Target, a HEPN domain-containing protein from Thermoprotei: MIREEALDWLEGALVDLNEAKEAFKRGSYHLAVFLSHQAVEKALKAYIIGFKRVRPPRSHDLLELLHVAGLELEVSDVELLTELSPYYVIARYPNAGLRKPWREIAEGTARRFLSIAEKVVHLVKQMFNHSS

Starting binder, a nanobody: QVQLQESGGGLVQAGESLRLSCAASGGTSSINTMGWFRQAPGKEREFVASILVRSGKTYAMDFVKGRFTISRDNSKNTLYLQMNSLKPEDTAVYYCAASVKRYSPLRADGYDYWGQGTQVTVSS

Computed backbone of the complex, before any changes:
Amino acid sequence: MIREEALDWLEGALVDLNEAKEAFKRGSYHLAVFLSHQAVEKALKAYIIGFKRVRPPRSHDLLELLHVAGLELEVSDVELLTELSPYYVIARYPNAGLRKPWREIAEGTARRFLSIAEKVVHLVKQMFNHSS
Amino acid sequence: QVQLQESGGGLVQAGESLRLSCAASGGTSSINTMGWFRQAPGKEREFVASILVRSGKTYAMDFVKGRFTISRDNSKNTLYLQMNSLKPEDTAVYYCAASVKRYSPLRADGYDYWGQGTQVTVSS
Repeated sequence: MIREEALDWLEGALVDLNEAKEAFKRGSYHLAVFLSHQAVEKALKAYIIGFKRVRPPRSHDLLELLHVAGLELEVSDVELLTELSPYYVIARYPNAGLRKPWREIAEGTARRFLSIAEKVVHLVKQMFNHSS
Repeated sequence: QVQLQESGGGLVQAGESLRLSCAASGGTSSINTMGWFRQAPGKEREFVASILVRSGKTYAMDFVKGRFTISRDNSKNTLYLQMNSLKPEDTAVYYCAASVKRYSPLRADGYDYWGQGTQVTVSS
């Protein structure tokens, strides 16, 4: 059931976004950034399944997922998504050559990533609401 | 006013290489995305590859992956398309395109400025 699977991905994105907001409020900026990435990834996968009717790529690269989804964004938002994308890779491979630990993520950086995650998740949610 | 001029097209044999250039002039600091499209006779204009100017992140269609490479020289405001292992089906007019604000790289209507095109002909 393609629509149910797409809605399951969207629910996962909304859960991750809410958890990202809570982590941000607590000052856990590395967690907020990781969950922001996960929220965007799941939202894009939900859109690909629900509206493109294809299997999403097995990818954590947010730009690749965005291209498959075909969602139009402003270039400044896309550049921010490219900045967010490595934070999932870094979380999976903590020794991937970073000179600074995750716990040094600035509040302003986490706020920008949380903001773009909210924008993307909201956009996808609206698409599901208007199509039903 | 951004102006784009392609060069480097021509007639080549299958299996050979060509490098296309696109010189950008005018208000080039406002360009955020650049891309290559192509149009074969009797076909719709199709997306080939794009590059985000700030990050350098690229995207290319599967039919050219491994054969074509998009790149940009920021100091010369010049976009390149290196085309290797050319096939007769690559014969087309190649267009350089640029976008200022919107990111919709696969769609021609997502680009604000266009060059005049350069012909690439690959004979068997």

The site runs from target D61 to E83, across helices and loops. It mixes hydrophobic residues (L63, L66, V75, V78) with H67 and several acids, and all three nanobody CDR loops reach it. Numbering is sequential along each chain, not by an antibody scheme, and all mutations are in the binder. Every structure and outcome here is computed, not measured.

## Mutant 1

Q: What does S104->D do in CDR3?

A: Predicted affinity falls. The serine rests against target E72, and the mutant has no reliable binding pose. Repulsion between the two acids is a plausible cause.

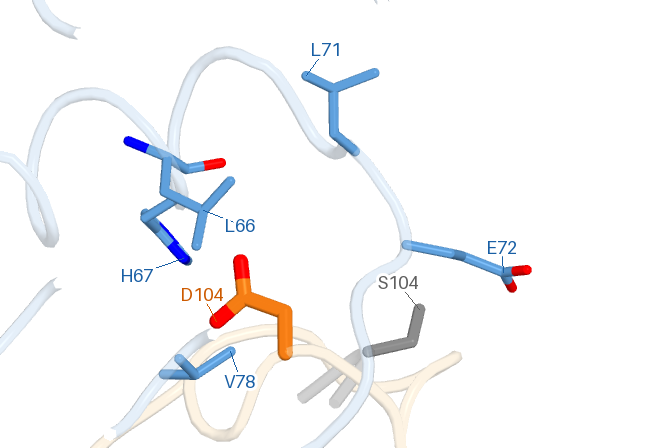
S104->D near target L71 and E72, with the old side chain gray, the new one orange and target residues blue. In every panel, a dashed line is a polar contact in that particular model; the text counts only contacts that most of the models share.

## Mutant 2

Q: How does Y59->V fare in CDR2?

A: It is computed to be unfavorable. The tyrosine lies against target H67, which the shorter valine may not reach, though the mutant cannot be placed confidently.

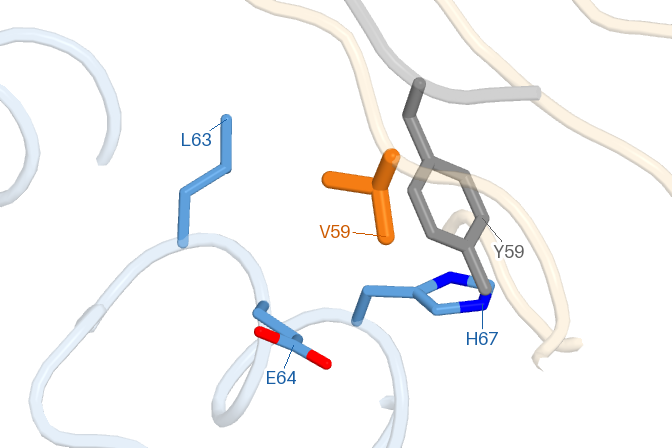
Y59->V with target L63, E64 and H67.

## Mutant 3

Q: What follows from V53->K in CDR2?

A: Predicted affinity rises, and this becomes the parent sequence. Both residues only graze target E79, and binder L52 loses contact with target L63, so contacts do not explain the gain. Added positive charge may suit the acidic site.

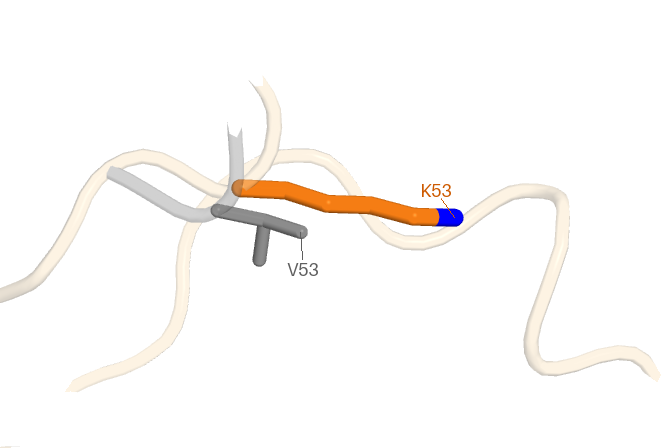
V53->K, with no target residue close enough to draw.

## Mutant 4

Q: Does K57->R in CDR2 matter?

A: It is predicted to stabilize the complex and is carried forward. In the parent sequence, lysine touches target L63 and T82. Arginine keeps both contacts and adds a salt bridge to target D61, which its broad guanidinium group probably reaches more readily.

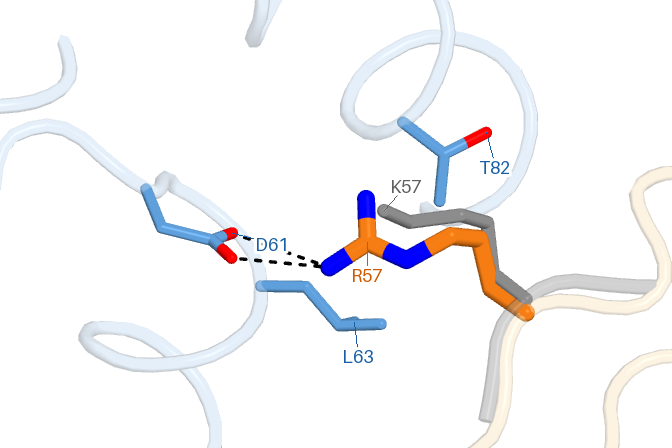
K57->R with target D61, L63 and T82.

## Mutant 5

Q: What is the effect of K101->V in CDR3?

A: Predicted affinity falls sharply. The lysine lies against target E74 and forms a salt bridge with it, while its backbone hydrogen-bonds to that of target V75. The mutant has no dependable pose, possibly because valine cannot supply the charge pair.

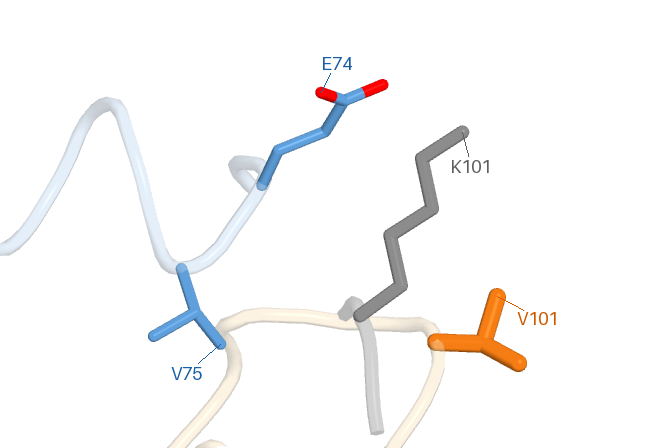
K101->V laid onto the parent sequence's pose, with target E74 and V75.

## Mutant 6

Q: What about L52->N + Y103->H, in CDR2 and CDR3?

A: The pair is predicted to be very harmful. Binder L52 touches target E79. Binder Y103 nestles among target L63, L66, H67, V75 and V78, with a hydrogen bond to H67 and a backbone pairing with target L73. The mutant's placement is uncertain. Lost hydrophobic packing is a likely cause, but neither mutation can be blamed alone.

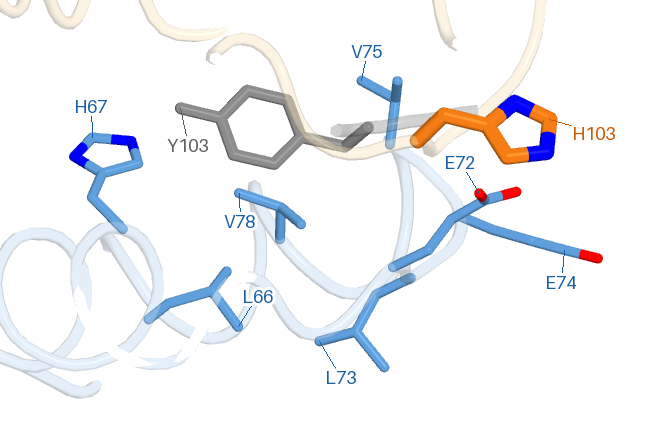
Y103->H laid onto the parent sequence's pose, near target L66, H67, V75 and V78.

## Mutant 7

Q: How does N32->I in CDR1 turn out?

A: It is computed to be strongly unfavorable. The asparagine contacts target V75, seemingly a good partner for isoleucine, yet no convincing pose emerges. That contact does not explain the loss; the branched side chain may disturb the loop.

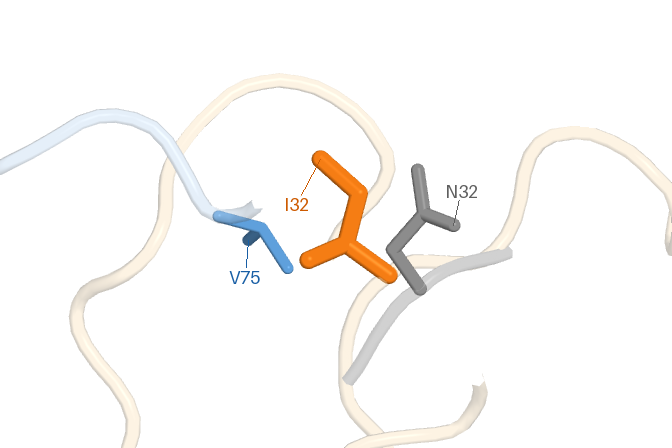
N32->I laid onto the parent sequence's pose, with target V75.

## Mutant 8

Q: What comes of R54->K + L106->N, in CDR2 and CDR3?

A: Predicted affinity increases greatly, and both join the parent sequence. Lysine keeps arginine's packing and backbone hydrogen bond to target E79, losing a salt bridge to target E83 but also a close approach to the like-charged target R112. Where leucine only brushed target H67, asparagine hydrogen-bonds to its side chain and backbone.

Elsewhere, binder F47 and L52 gain contact with target H67 and V78 respectively, binder S104 hydrogen-bonds to target E72, and binder K101 loses its salt bridge to target E74. New hydrogen bonds and reduced repulsion may both contribute, but their effects cannot be separated.

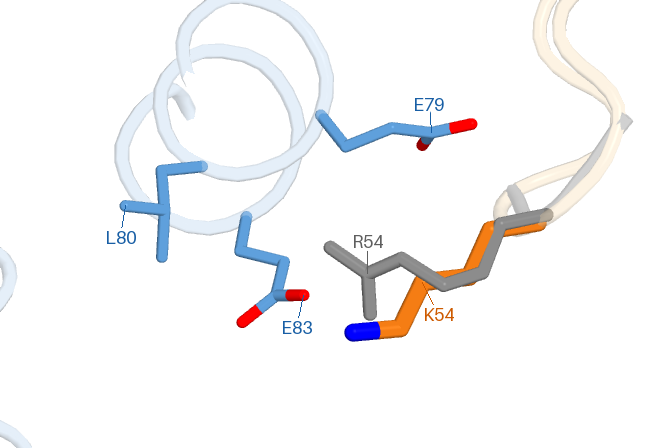
R54->K with target E79, L80 and E83.

## Mutant 9

Q: What does R102->K + S104->F do in CDR3?

A: It is predicted to destabilize the complex severely. Lysine preserves the salt bridge to target E72. Phenylalanine spreads over target G70, L71 and E72 but lacks serine's hydrogen bond. Binder P105 also leaves target L71, and binder K54 nears the positive target R112. The bulky ring may displace the loop, though it is not tested alone.

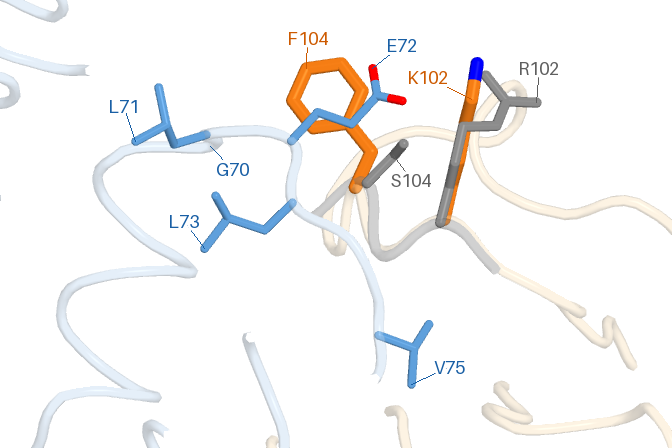
R102->K + S104->F near target G70, L71 and E72.

## Mutant 10

Q: How does K101->V fare in the current parent sequence?

A: It is now predicted to be harmless, with no clear gain, so lysine stays. Valine keeps the backbone hydrogen bond with target V75 and touches target E74. Here lysine has no salt bridge to lose, which may explain the contrast with mutant 5.

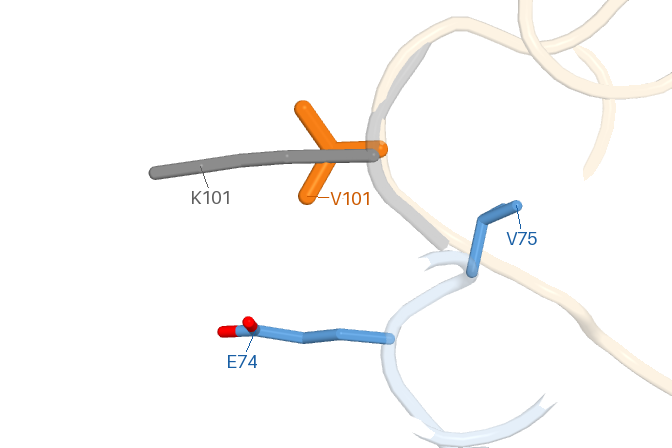
K101->V with target E74 and V75.

## Mutant 11

Q: What happens with Y59->N in CDR2?

A: Predicted affinity decreases steeply. Tyrosine lies against target E64 and H67; asparagine keeps only H67, adding a hydrogen bond. Binder K101 regains its salt bridge, but the contacts that binder F47, L52 and S104 gained in mutant 8 disappear. Together with the valine result, this suggests that the ring's broad surface matters.

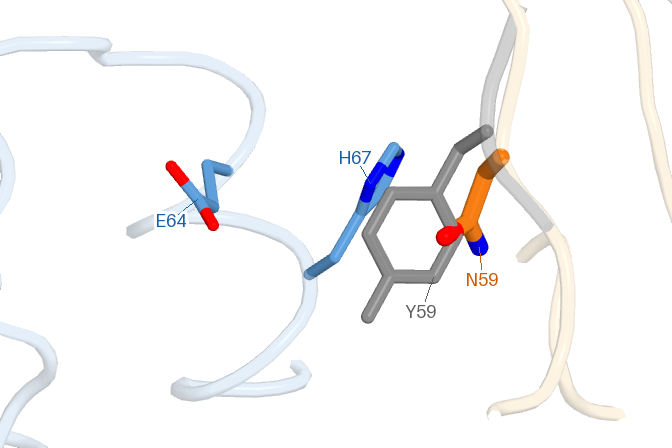
Y59->N with target E64 and H67.

## Mutant 12

Q: What is the result of R107->L in CDR3?

A: Predicted affinity is about unchanged, and arginine stays. It hydrogen-bonds to the backbone of target G70, whereas leucine makes no lasting contact, so that bond appears to contribute little.

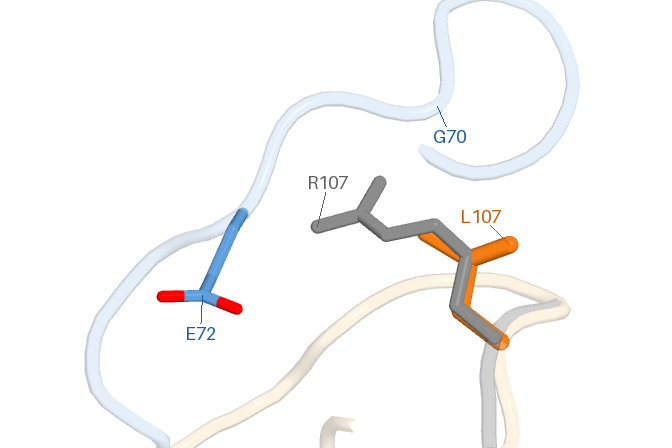
R107->L with target G70 and E72.

## Mutant 13

Q: What does the charge reversal R57->D do?

A: It is predicted to be harmful. Aspartate still touches target T82 but loses target L63 and the salt bridge to target D61. As mutant 4 suggests, this position seems to suit a long cation that reaches the acid.

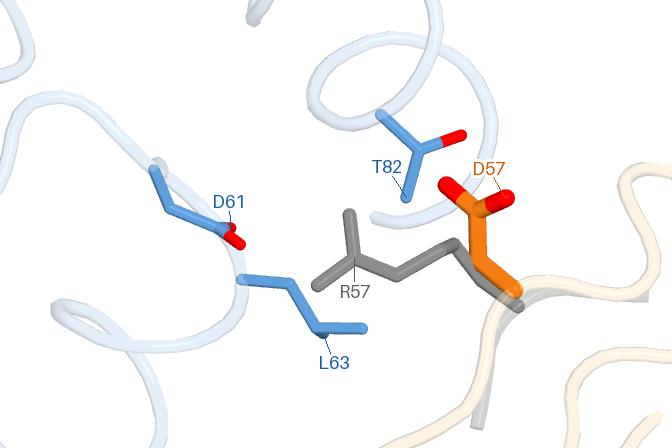
R57->D with target D61, L63 and T82.

## Mutant 14

Q: How does T33->Y fare in CDR1?

A: Predicted affinity falls. Tyrosine settles against target V75, which threonine hardly reaches, and binder R102 gains contacts along target E72 to E74. However, binder K101 loses its backbone bond to target V75, binder S104 its hydrogen bond to target E72, and binder F47 its contact with target H67. The larger residue probably shifts the interface.

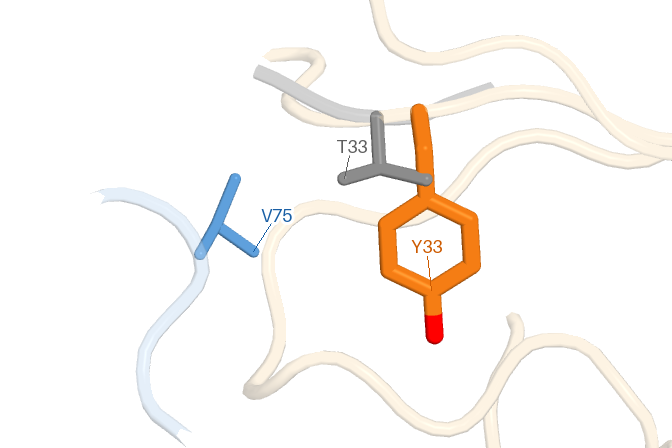
T33->Y with target V75.

## Mutant 15

Q: What follows from R57->F + Y59->R in CDR2?

A: The combination is computed to be highly unfavorable, with no trustworthy pose. It removes both the cation paired with target D61 and the ring against target E64 and H67. Either loss could contribute.

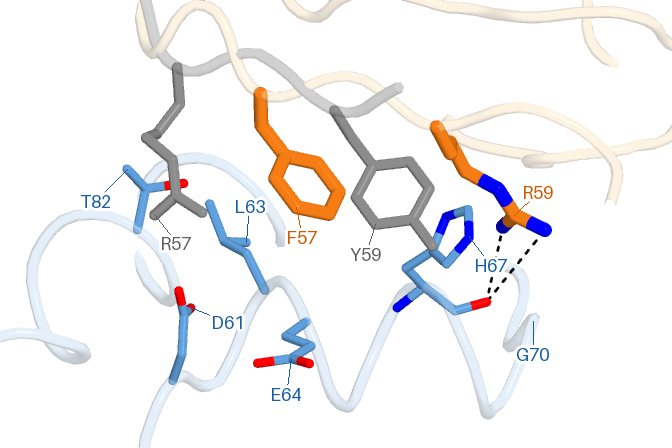
R57->F + Y59->R near target D61, L63, E64 and H67.

## Mutant 16

Q: What about Y103->P + S104->N in CDR3?

A: Predicted affinity falls a long way, and the binder cannot be placed reliably. Proline lacks tyrosine's aromatic ring and the backbone NH that may serve the pairing with target L73. Asparagine may also upset the hydrogen bond to target E72, so the cause is not isolated.

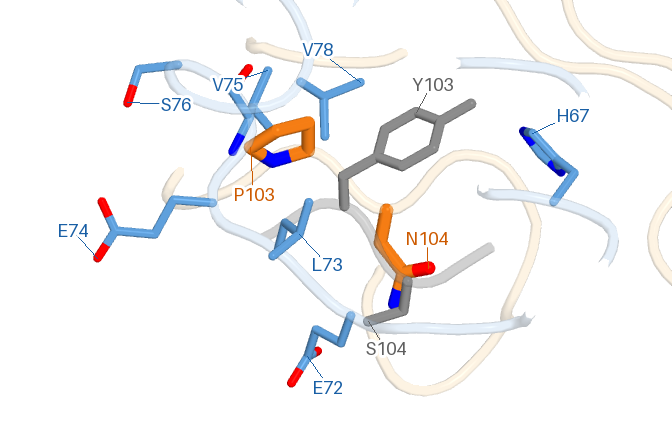
Y103->P + S104->N laid onto the parent sequence's pose, near target H67, E72, L73 and V75.

## Mutant 17

Q: What does Y103->Q do alone?

A: It is predicted to destabilize the complex greatly, leaving no credible pose. Glutamine can form hydrogen bonds but probably cannot replace the ring among target L63, L66, V75 and V78. That reading also fits the mutants containing histidine or proline here.

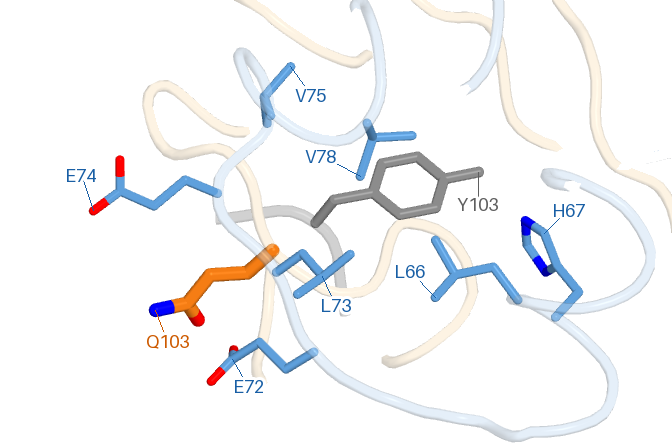
Y103->Q laid onto the parent sequence's pose, near target L66, H67, V75 and V78.

## What the target wants

The best design by prediction carries V53->K + R54->K + K57->R + L106->N: QVQLQESGGGLVQAGESLRLSCAASGGTSSINTMGWFRQAPGKEREFVASILKKSGRTYAMDFVKGRFTISRDNSKNTLYLQMNSLKPEDTAVYYCAASVKRYSPNRADGYDYWGQGTQVTVSS

Its modelled interface is confident, and its predicted affinity is far above the starting binder's.

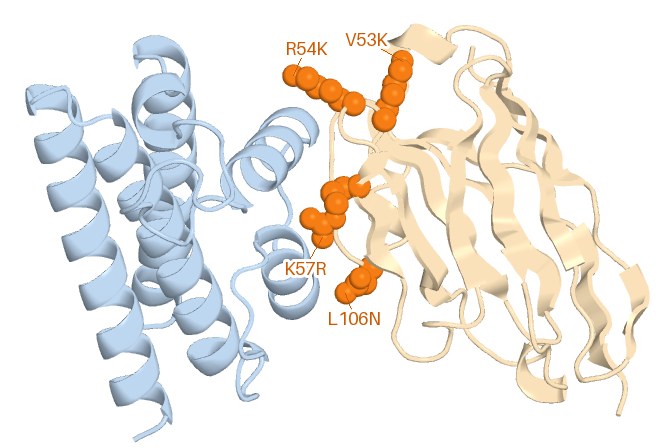
The final complex, with the target pale blue, the binder pale orange and the mutated side chains as orange spheres.

The predictions favor tyrosine at binder position 103, against the target's hydrophobic patch, and at 59, against target E64 and H67. Around these rings they favor arginine at 57 to pair with target D61, a small serine at 104 beside target E72, and lysine at 53. Lysine at 54, by target E79, and asparagine at 106, bonded to target H67, are supported as a pair.

Binder position 107 tolerates leucine, while 101 tolerates valine only in the later background. The predictions argue against replacing either tyrosine with a smaller residue, placing acids at 57 or 104, or pursuing target V75 with isoleucine at 32 or tyrosine at 33.